# Nanobody substitutions against a chitin-binding type-3 domain-containing protein

The target is a chitin-binding type-3 domain-containing protein from Gammaproteobacteria.

Target sequence: MSDILNAELAALLDKRALVGISYYDINGDTLQQRMLAGTVVRVTANDGITLRQSDEQEFTIPSSTAPWFIAPAGNYKTGDGEAVNNPDYLVTWDVHRCQDMDKPEGEHQWWEWVANTTPPSVG

Starting nanobody, numbered sequentially along the chain: QLQLVESGGGLVQAGGSLRLSCTASGSYTRMGWFRQGPGKEREFVAYIDLILGTTYYADSVKGRFTISRDNAKNTLYLQMNSLKSEDTAVYYCAARTPTSRTFNVWGKGTRVTVSS

Here is the predicted structure of the unmutated complex.
Amino acid sequence: MSDILNAELAALLDKRALVGISYYDINGDTLQQRMLAGTVVRVTANDGITLRQSDEQEFTIPSSTAPWFIAPAGNYKTGDGEAVNNPDYLVTWDVHRCQDMDKPEGEHQWWEWVANTTPPSVG
Amino acid sequence: QLQLVESGGGLVQAGGSLRLSCTASGSYTRMGWFRQGPGKEREFVAYIDLILGTTYYADSVKGRFTISRDNAKNTLYLQMNSLKSEDTAVYYCAARTPTSRTFNVWGKGTRVTVSS
């Protein structure tokens, strides 16, 4: 774990982000898409980046700066229609269902998070 | 900061029921229950996939146990009905963080003893 990664992650504390998360089945079909907004309240390399929403609920995404893009100034909306004025960042994750039947019972399937490094389109 | 706290264990007669609770802090993609009986290896009991809401059960508990979650309280439950002496074990709440392929957050366990 490098000091540069820790500094990049620490710099996210208190920043506001609009986070897009797309979930895909094993065959590539879209299962669910979410658009959430929050303020970064905790950052750890091992546990992830935790954001707090306006209703005080929290969600956690992986500890990677790769899909973090500075947000153009403007008004954005969450999937539920909540207005988000001038967030600091736009963040996009693609999440794939994976399977390995050789794993122990209870561990045959998991979600693999893949940073989407394509700059988001705003407009 | 991530923690899981089990409660609800105790002594119960065979045929009886018990509900275990697990209070969670943090955000997870999966939560579940495992158990370890005397002299046995830890075994899977049930999990709920927190993305899709689907549930899975070990064959030994299907039809008797029900896993559920209260999102507002961040609490996972295991309703155990028709208990058998074979269900005697320490029951562990477990969770999977977004970055993990396996259950990587574990509670300290709650003891369930089923007397005949």
């Amino acid at each position: 774990m490098s000091d540069i990664l820790n500094a990049e992650l620490a710099a996210l504390l208190d920043k506001r982000a609009l986070v897009g998360i797309s979930y895909y089945d094993i065959n590539g079909d879209t299962l669910q898409q979410r658009m959430l907004a929050g303020t970064v309240v905790r950052v750890t390399a091992n546990d992830g980046i935790t954001l707090r929403q306006s209703d005080e609920q929290e969600f956690t995404i992986p500890s990677s700066t790769a899909p973090w893009f500075i947000a153009p100034a403007g008004n954005y909306k969450t999937g539920d229609g909540e207005a988000v004025n001038n967030p600091d960042y736009l963040v996009t994750w693609d999440v794939h269902r994976c399977q390995d039947m050789d794993k122990p019972e209870g561990e045959h399937q998991w979600w693999e998070w893949v940073a989407n490094t394509t700059p988001p389109s705003v407009g | 900061q991530l923690q899981l706290v089990e409660s609800g264990g105790g002594l119960v007669q065979a045929g009886g029921s018990l509900r275990l609770s697990c209070t969670a802090s943090g955000s997870y993609t999966r939560m579940g229950w495992f158990r370890q009986g005397p002299g046995k290896e830890r075994e899977f009991v049930a999990y709920i996939d927190l993305i899709l809401g689907t549930t899975y059960y070990a064959d030994s508990v299907k039809g008797r146990f029900t896993i559920s979650r209260d999102n507002a309280k961040n609490t996972l439950y295991l309703q155990m009905n028709s208990l058998k002496s074979e269900d005697t074990a320490v029951y562990y709440c477990a969770a999977r963080t977004p970055t993990s392929r396996t259950f990587n957050v574990w509670g300290k366990g709650t003891r369930v003893t089923v007397s005949s």

All structures and outcomes here are computed predictions, and none has been tested at the bench.

## 1. Asp49→Ser

Asp49→Ser is predicted to make the nanobody bind worse than the starting sequence, which is the working design until something beats it. Binder Asp49 lies against target Trp111 and hydrogen-bonds to it, whereas the mutant has no reliable placement on the target. Serine can hydrogen-bond too, but it may lack the reach or the charge this spot needs.

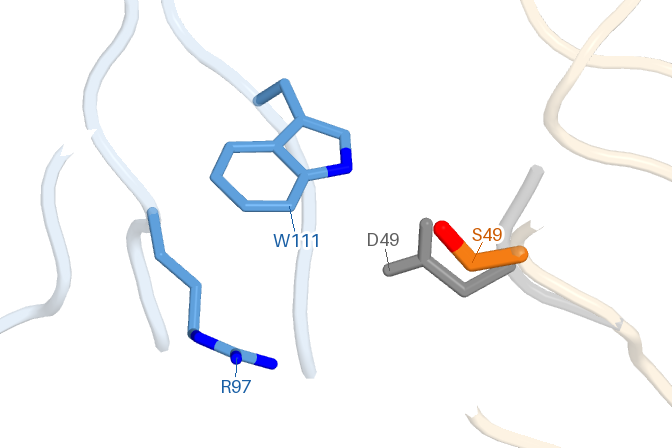
Asp49→Ser laid onto the earlier pose, with the old side chain in gray, the new one in orange and target Arg97 and Trp111 in blue. The close-ups each come from a single predicted structure, whose polar contacts are dashed; a bond that most other predictions lack is treated as absent in the text.

## 2. Arg101→Met

The predicted effect of Arg101→Met on binding is strongly negative. Binder Arg101 rests on target Trp110 and forms a salt bridge with target Glu112. Methionine keeps a long, flexible chain that could cover the tryptophan, but it offers the glutamate no charge. That loss probably explains why no convincing complex emerges, and arginine stays.

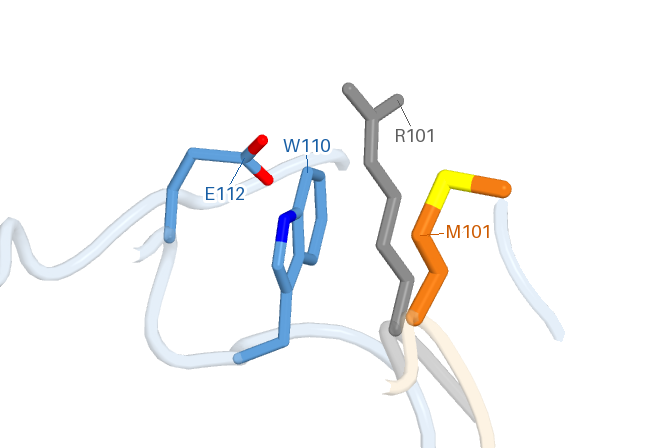
Arg101→Met superimposed on the earlier pose, beside target Trp110 and Glu112.

## 3. Ser27→Arg

Relative to the working design, Ser27→Arg is predicted to strongly disfavor complex formation. Binder Ser27 hydrogen-bonds to the backbone of Thr60, in a target strand, while the mutant's position is uncertain. A serine that reaches the backbone sits close to the target, so there may be too little room for arginine. Serine is retained.

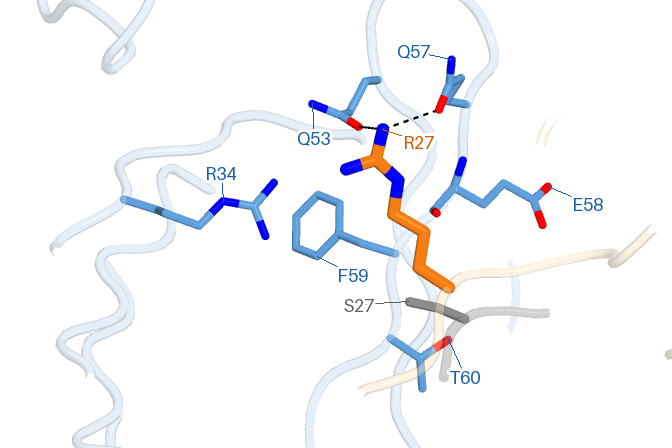
Ser27→Arg among target Arg34, Gln53, Gln57, Glu58, Phe59 and Thr60.

## 4. Thr102→Pro

Here Thr102→Pro sharply lowers predicted binding and is dropped. Binder Thr102 leans on Glu107 in a target loop, and with proline the nanobody finds no dependable docking. Proline restricts the backbone and removes its amide hydrogen, so a distorted binding loop is a likely cause.

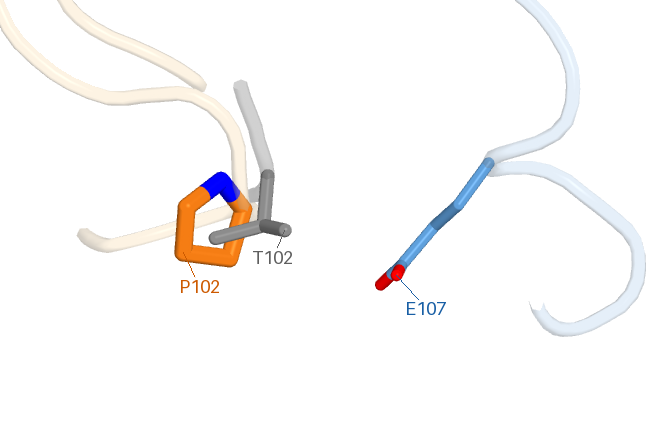
Thr102→Pro next to target Glu107.

## 5. Tyr47→Ile

Tyr47→Ile makes the nanobody a poorer binder in the prediction, so tyrosine stays. Binder Tyr47 covers target Gly106, and the mutant's contacts cannot be assigned with confidence. Glycine leaves its backbone exposed, which suits a flat aromatic ring. The shorter, branched isoleucine probably covers that surface less well.

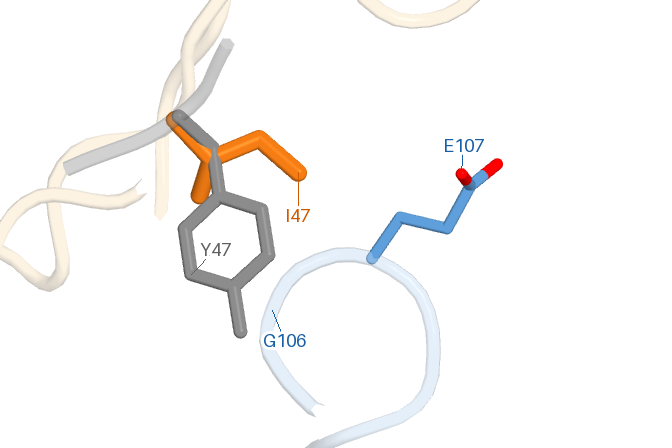
Tyr47→Ile with target Gly106 and Glu107.

## 6. Ser100→Ile

The computed effect of Ser100→Ile on binding is negative, and it is not kept. Binder Ser100 has no lasting contact with the target, yet the mutant loses a well-defined binding mode. The contacts do not explain this, although a bulky, branched residue might alter the shape of the binder loop.

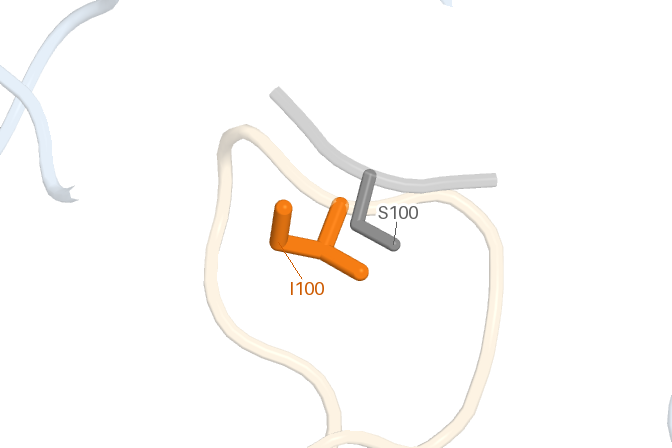
Ser100→Ile, with no target residue near enough to be drawn.

## 7. Ser100→Asp

Compared with the working design, Ser100→Asp is expected to disfavor the complex heavily. Again there is no steady serine contact to lose, and no trustworthy mutant complex to inspect. Repulsion from this acidic part of the target could contribute. Since uncharged isoleucine also does harm, though, the loop may simply need a small residue here. Ser100 remains.

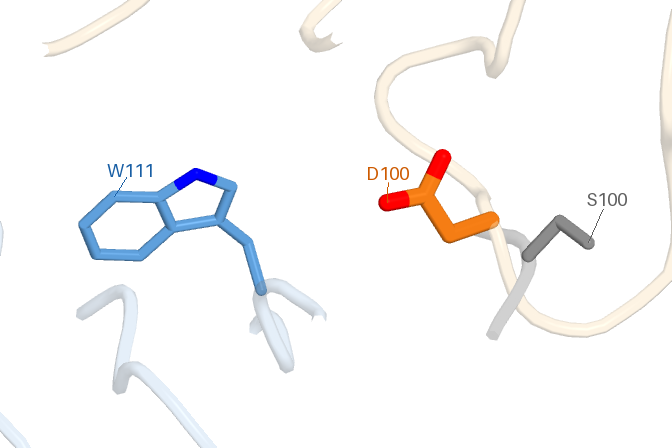
Ser100→Asp shown with target Trp111.

## 8. Ile51→Trp

Ile51→Trp greatly lowers modelled binding and is discarded. Binder Ile51 nestles against the rings of target Tyr23 and Trp111, while the mutant cannot be placed reliably. Another ring might seem a natural match for an aromatic patch, but tryptophan is probably too large for the space that isoleucine fills.

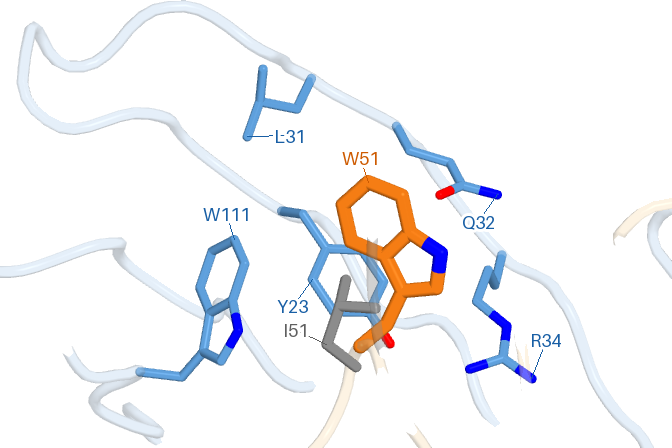
Ile51→Trp amid target Tyr23, Leu31, Gln32, Arg34 and Trp111.

## 9. Arg101→Tyr

With Arg101→Tyr, the nanobody is predicted to bind far worse, and no clear bound arrangement appears. Tyrosine could in principle stack on target Trp110, but it cannot replace the salt bridge to target Glu112. Together with the methionine result, this suggests that packing without the positive charge is not enough. Arginine is kept.

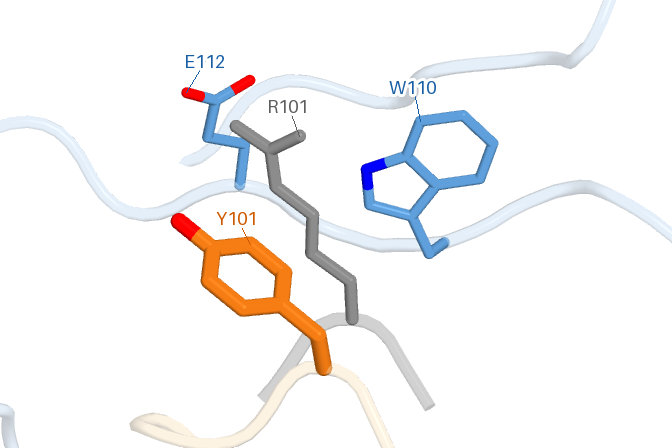
Arg101→Tyr beside target Trp110 and Glu112.

## 10. Arg30→Leu

The effect of Arg30→Leu on predicted binding is positive, and this mutant becomes the working design. Binder Arg30 hydrogen-bonds to the backbone of target Gln109, whereas leucine only grazes target Trp111.

The gains lie elsewhere: binder Asp49 forms a salt bridge with target Arg97, and binder Thr29 meets target Trp113. Removing a positive charge near target Arg97 plausibly frees that residue to pair with the aspartate. This apparently outweighs the costs, as binder Phe103 leaves target Glu107 and binder Asp59 comes close to the similarly charged target Glu105.

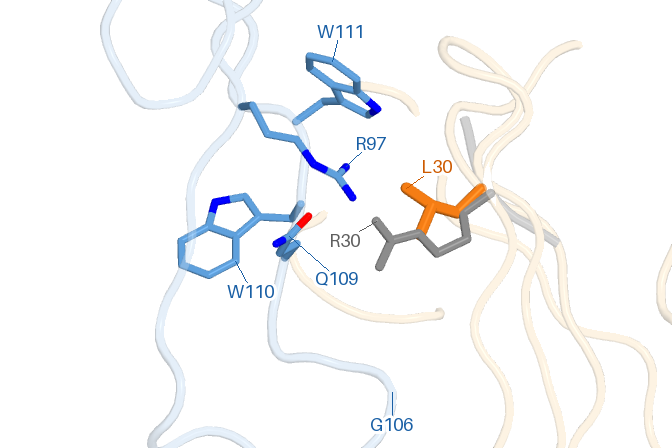
Arg30→Leu with target Arg97, Gly106, Gln109, Trp110 and Trp111.

## 11. Arg101→Tyr

Relative to the new working design, which carries Leu30, Arg101→Tyr strongly disfavors the modelled complex and is again rejected. Arginine still lies on target Trp110 and pairs with target Glu112, and tyrosine still leaves the docking unresolved. The gain at binder position 30 does not appear to make these contacts dispensable.

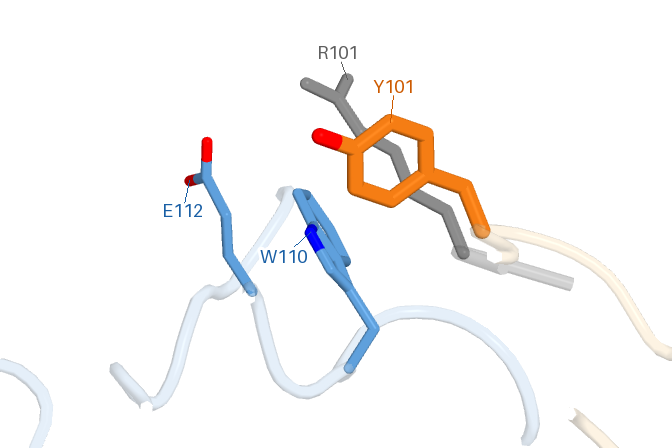
Arg101→Tyr in the Leu30 background, with target Trp110 and Glu112.

## 12. Thr102→Arg

Here Thr102→Arg keeps predicted binding about steady, so the working design retains threonine. Binder Thr102 touches target Glu107, but arginine does not pair with that acid and instead ends up near the positive target Lys103. Binder Thr29 also loses its contact with target Trp111, and binder Pro98 its backbone hydrogen bond to target Trp113. The contacts do not explain why this costs so little, but the tolerance fits the idea that proline's problem at position 102 is the backbone.

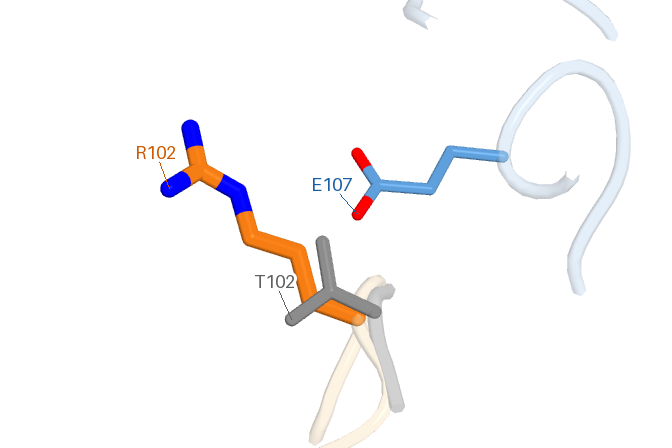
Thr102→Arg next to target Glu107.

## 13. Asp49→Trp

Asp49→Trp is expected to make the nanobody bind much worse and is not adopted. Binder Asp49 now has a salt bridge to target Arg97 as well as its hydrogen bond and packing with target Trp111. The mutant yields no credible complex. Like serine, tryptophan removes the carboxylate, and its bulk probably adds crowding.

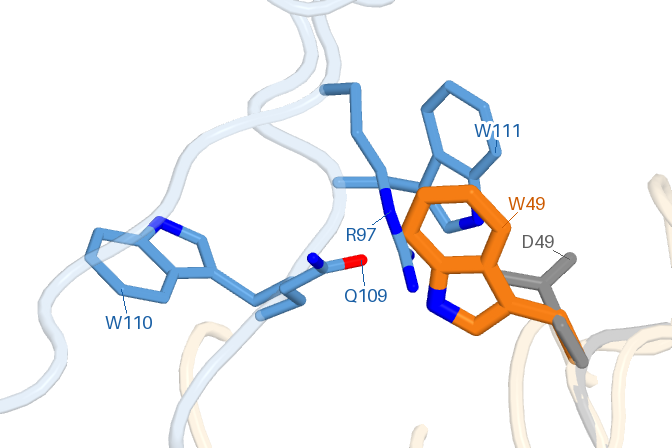
Asp49→Trp overlaid on the earlier pose, with target Arg97, Gln109, Trp110 and Trp111.

## 14. Ile51→Asp

The modelled effect of Ile51→Asp on binding is severely negative, so isoleucine stays. In the working design, Ile51 contacts target Tyr23 and Trp111, and its backbone hydrogen-bonds to target Gln32. With aspartate, the bound orientation is uncertain. Pressing a carboxylate against those rings would likely strip away its water while giving up the hydrophobic contact.

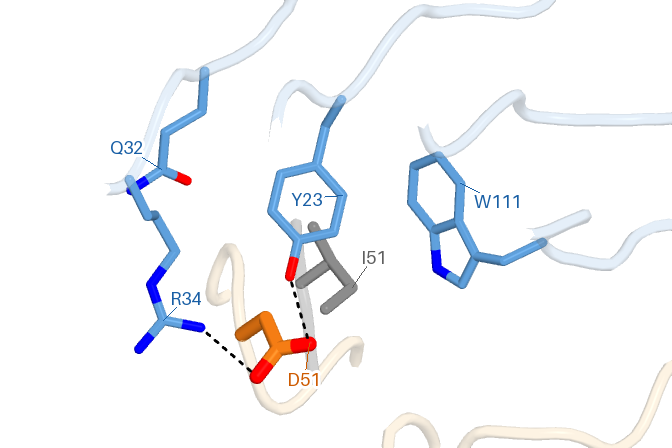
Ile51→Asp among target Tyr23, Gln32, Arg34 and Trp111.

## 15. Pro98→Val

Against the working design, Pro98→Val is predicted to favor complex formation, and it is carried forward with Leu30. Both residues sit against target Thr60, Ile61, Pro62 and Trp113 and make a backbone hydrogen bond to that tryptophan. Elsewhere, binder Thr29 loses touch with target Trp113, so the contacts alone do not account for the gain. Valine may fit the patch more snugly or let the loop relax.

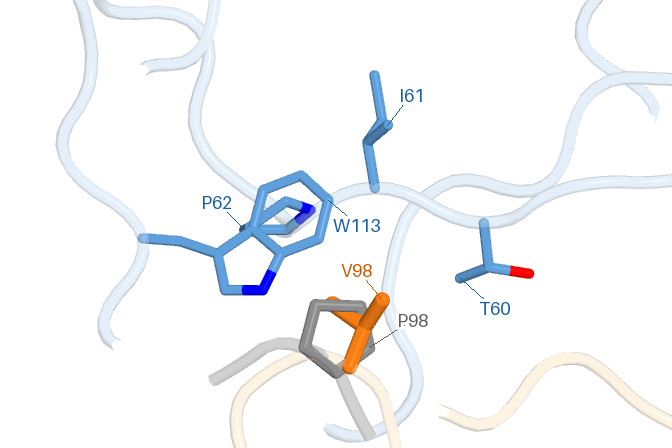
Pro98→Val with target Thr60, Ile61, Pro62 and Trp113.

## 16. Ile51→Val

Ile51→Val leaves computed binding essentially unchanged, and the working design keeps isoleucine. Valine is a carbon shorter but still reaches target Tyr23 and Trp111. Set beside tryptophan and aspartate, this suggests that the position needs a modestly sized hydrophobic side chain, with some latitude in length.

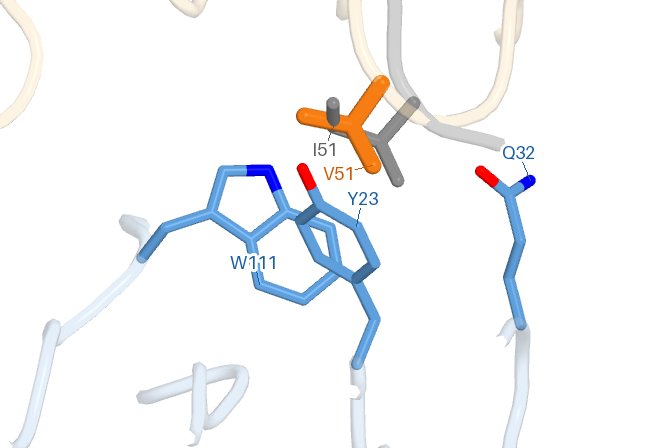
Ile51→Val beside target Tyr23, Gln32 and Trp111.

## 17. Val98→Trp

Val98→Trp makes the nanobody a far weaker binder in the prediction. Binder Val98 fits against target Thr60, Ile61, Pro62 and Trp113, while the mutant has no well-supported placement. This patch accepts the compact proline and valine, so an indole ring probably overfills it. Valine remains.

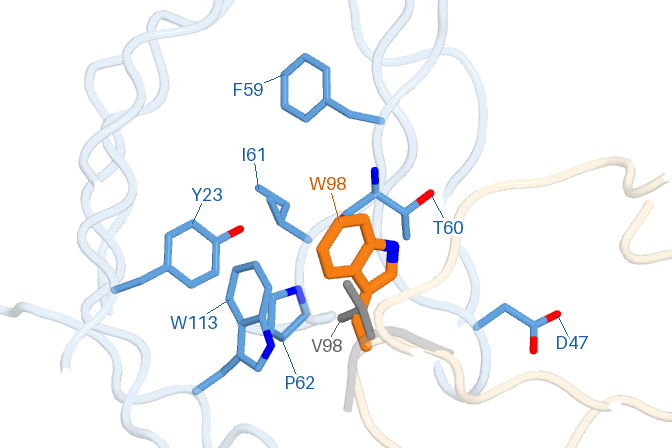
Val98→Trp laid over the earlier pose, with target Tyr23, Asp47, Phe59, Thr60, Ile61, Pro62 and Trp113.

## 18. Leu30→Phe

Leu30→Phe has a positive effect on predicted binding and joins Val98 in the working design. By this stage, binder Leu30 has no persistent target contact, whereas phenylalanine reaches target Arg97, Trp110 and Trp111. A neutral ring is a plausible partner for both tryptophan and the flat, charged end of arginine. Binder Phe103 also returns to target Glu107 and adds a hydrogen bond to it through its own backbone.

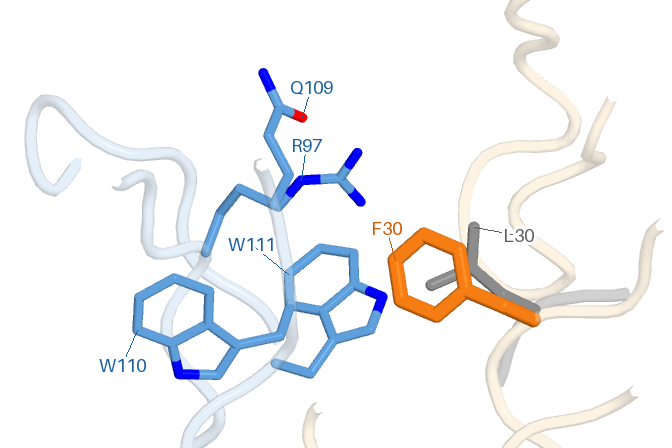
Leu30→Phe with target Arg97, Gln109, Trp110 and Trp111.

## 19. Asp49→Asn

Relative to the working design, Asp49→Asn is predicted to disfavor the complex strongly, so aspartate stays. Asparagine still touches target Trp111 but loses both the hydrogen bond to it and the salt bridge to target Arg97. The nanobody shifts, with binder Phe30 leaving target Arg97 and binder Phe103 letting go of target Glu107. Because asparagine is nearly the same size as aspartate, this points to the carboxylate itself as the important feature.

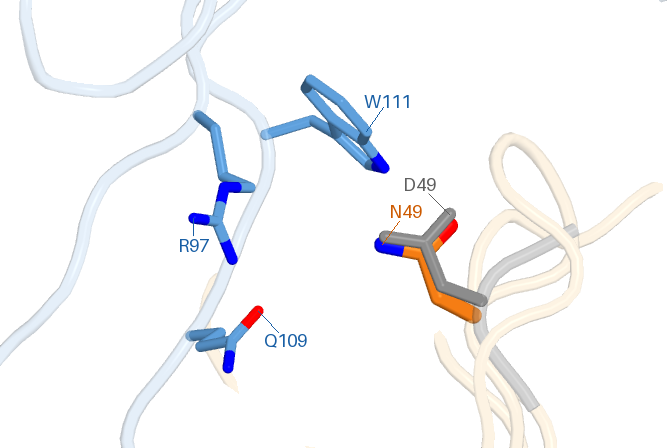
Asp49→Asn beside target Arg97, Gln109 and Trp111.

## The resulting design and what this target wants

The best design overall is Arg30→Phe + Pro98→Val, which is predicted to bind far better than the starting nanobody.

Final sequence: QLQLVESGGGLVQAGGSLRLSCTASGSYTFMGWFRQGPGKEREFVAYIDLILGTTYYADSVKGRFTISRDNAKNTLYLQMNSLKSEDTAVYYCAARTVTSRTFNVWGKGTRVTVSS

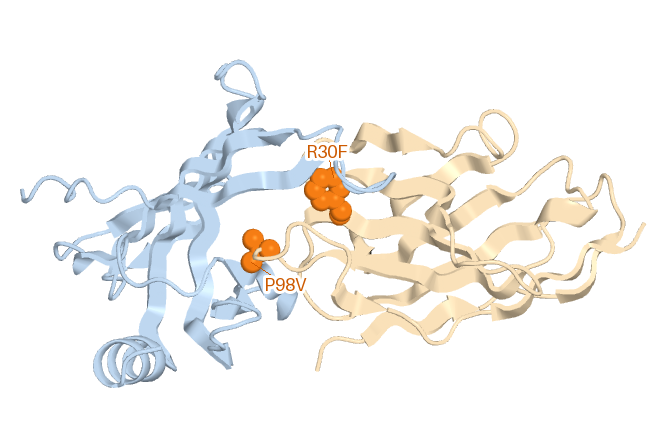
The whole final complex, with the target in pale blue, the binder in pale orange and the side chains of binder Phe30 and Val98 as orange spheres.

The predictions favor a binder that covers target Trp110, Trp111 and Trp113 with nonpolar side chains of suitable size. On the binder, that means a neutral aromatic at position 30, isoleucine or valine at 51, and a compact residue at 98, where valine does best among those tried. They also favor matched charges beside this packing, with binder Asp49 facing target Arg97 and binder Arg101 facing target Glu112. Around that core, they support keeping binder Tyr47 over target Gly106, binder Ser27 against target Thr60, and serine at binder position 100.

The changes to avoid in the binder, according to these predictions, are removing the charge at 49 or 101, putting tryptophan at 51 or 98, and introducing aspartate at 51 or 100, arginine at 27 or proline at 102. Extra bulk is favored at position 30, where it reaches target surface that leucine misses, and disfavored at 51 and 98, where a smaller side chain already fits.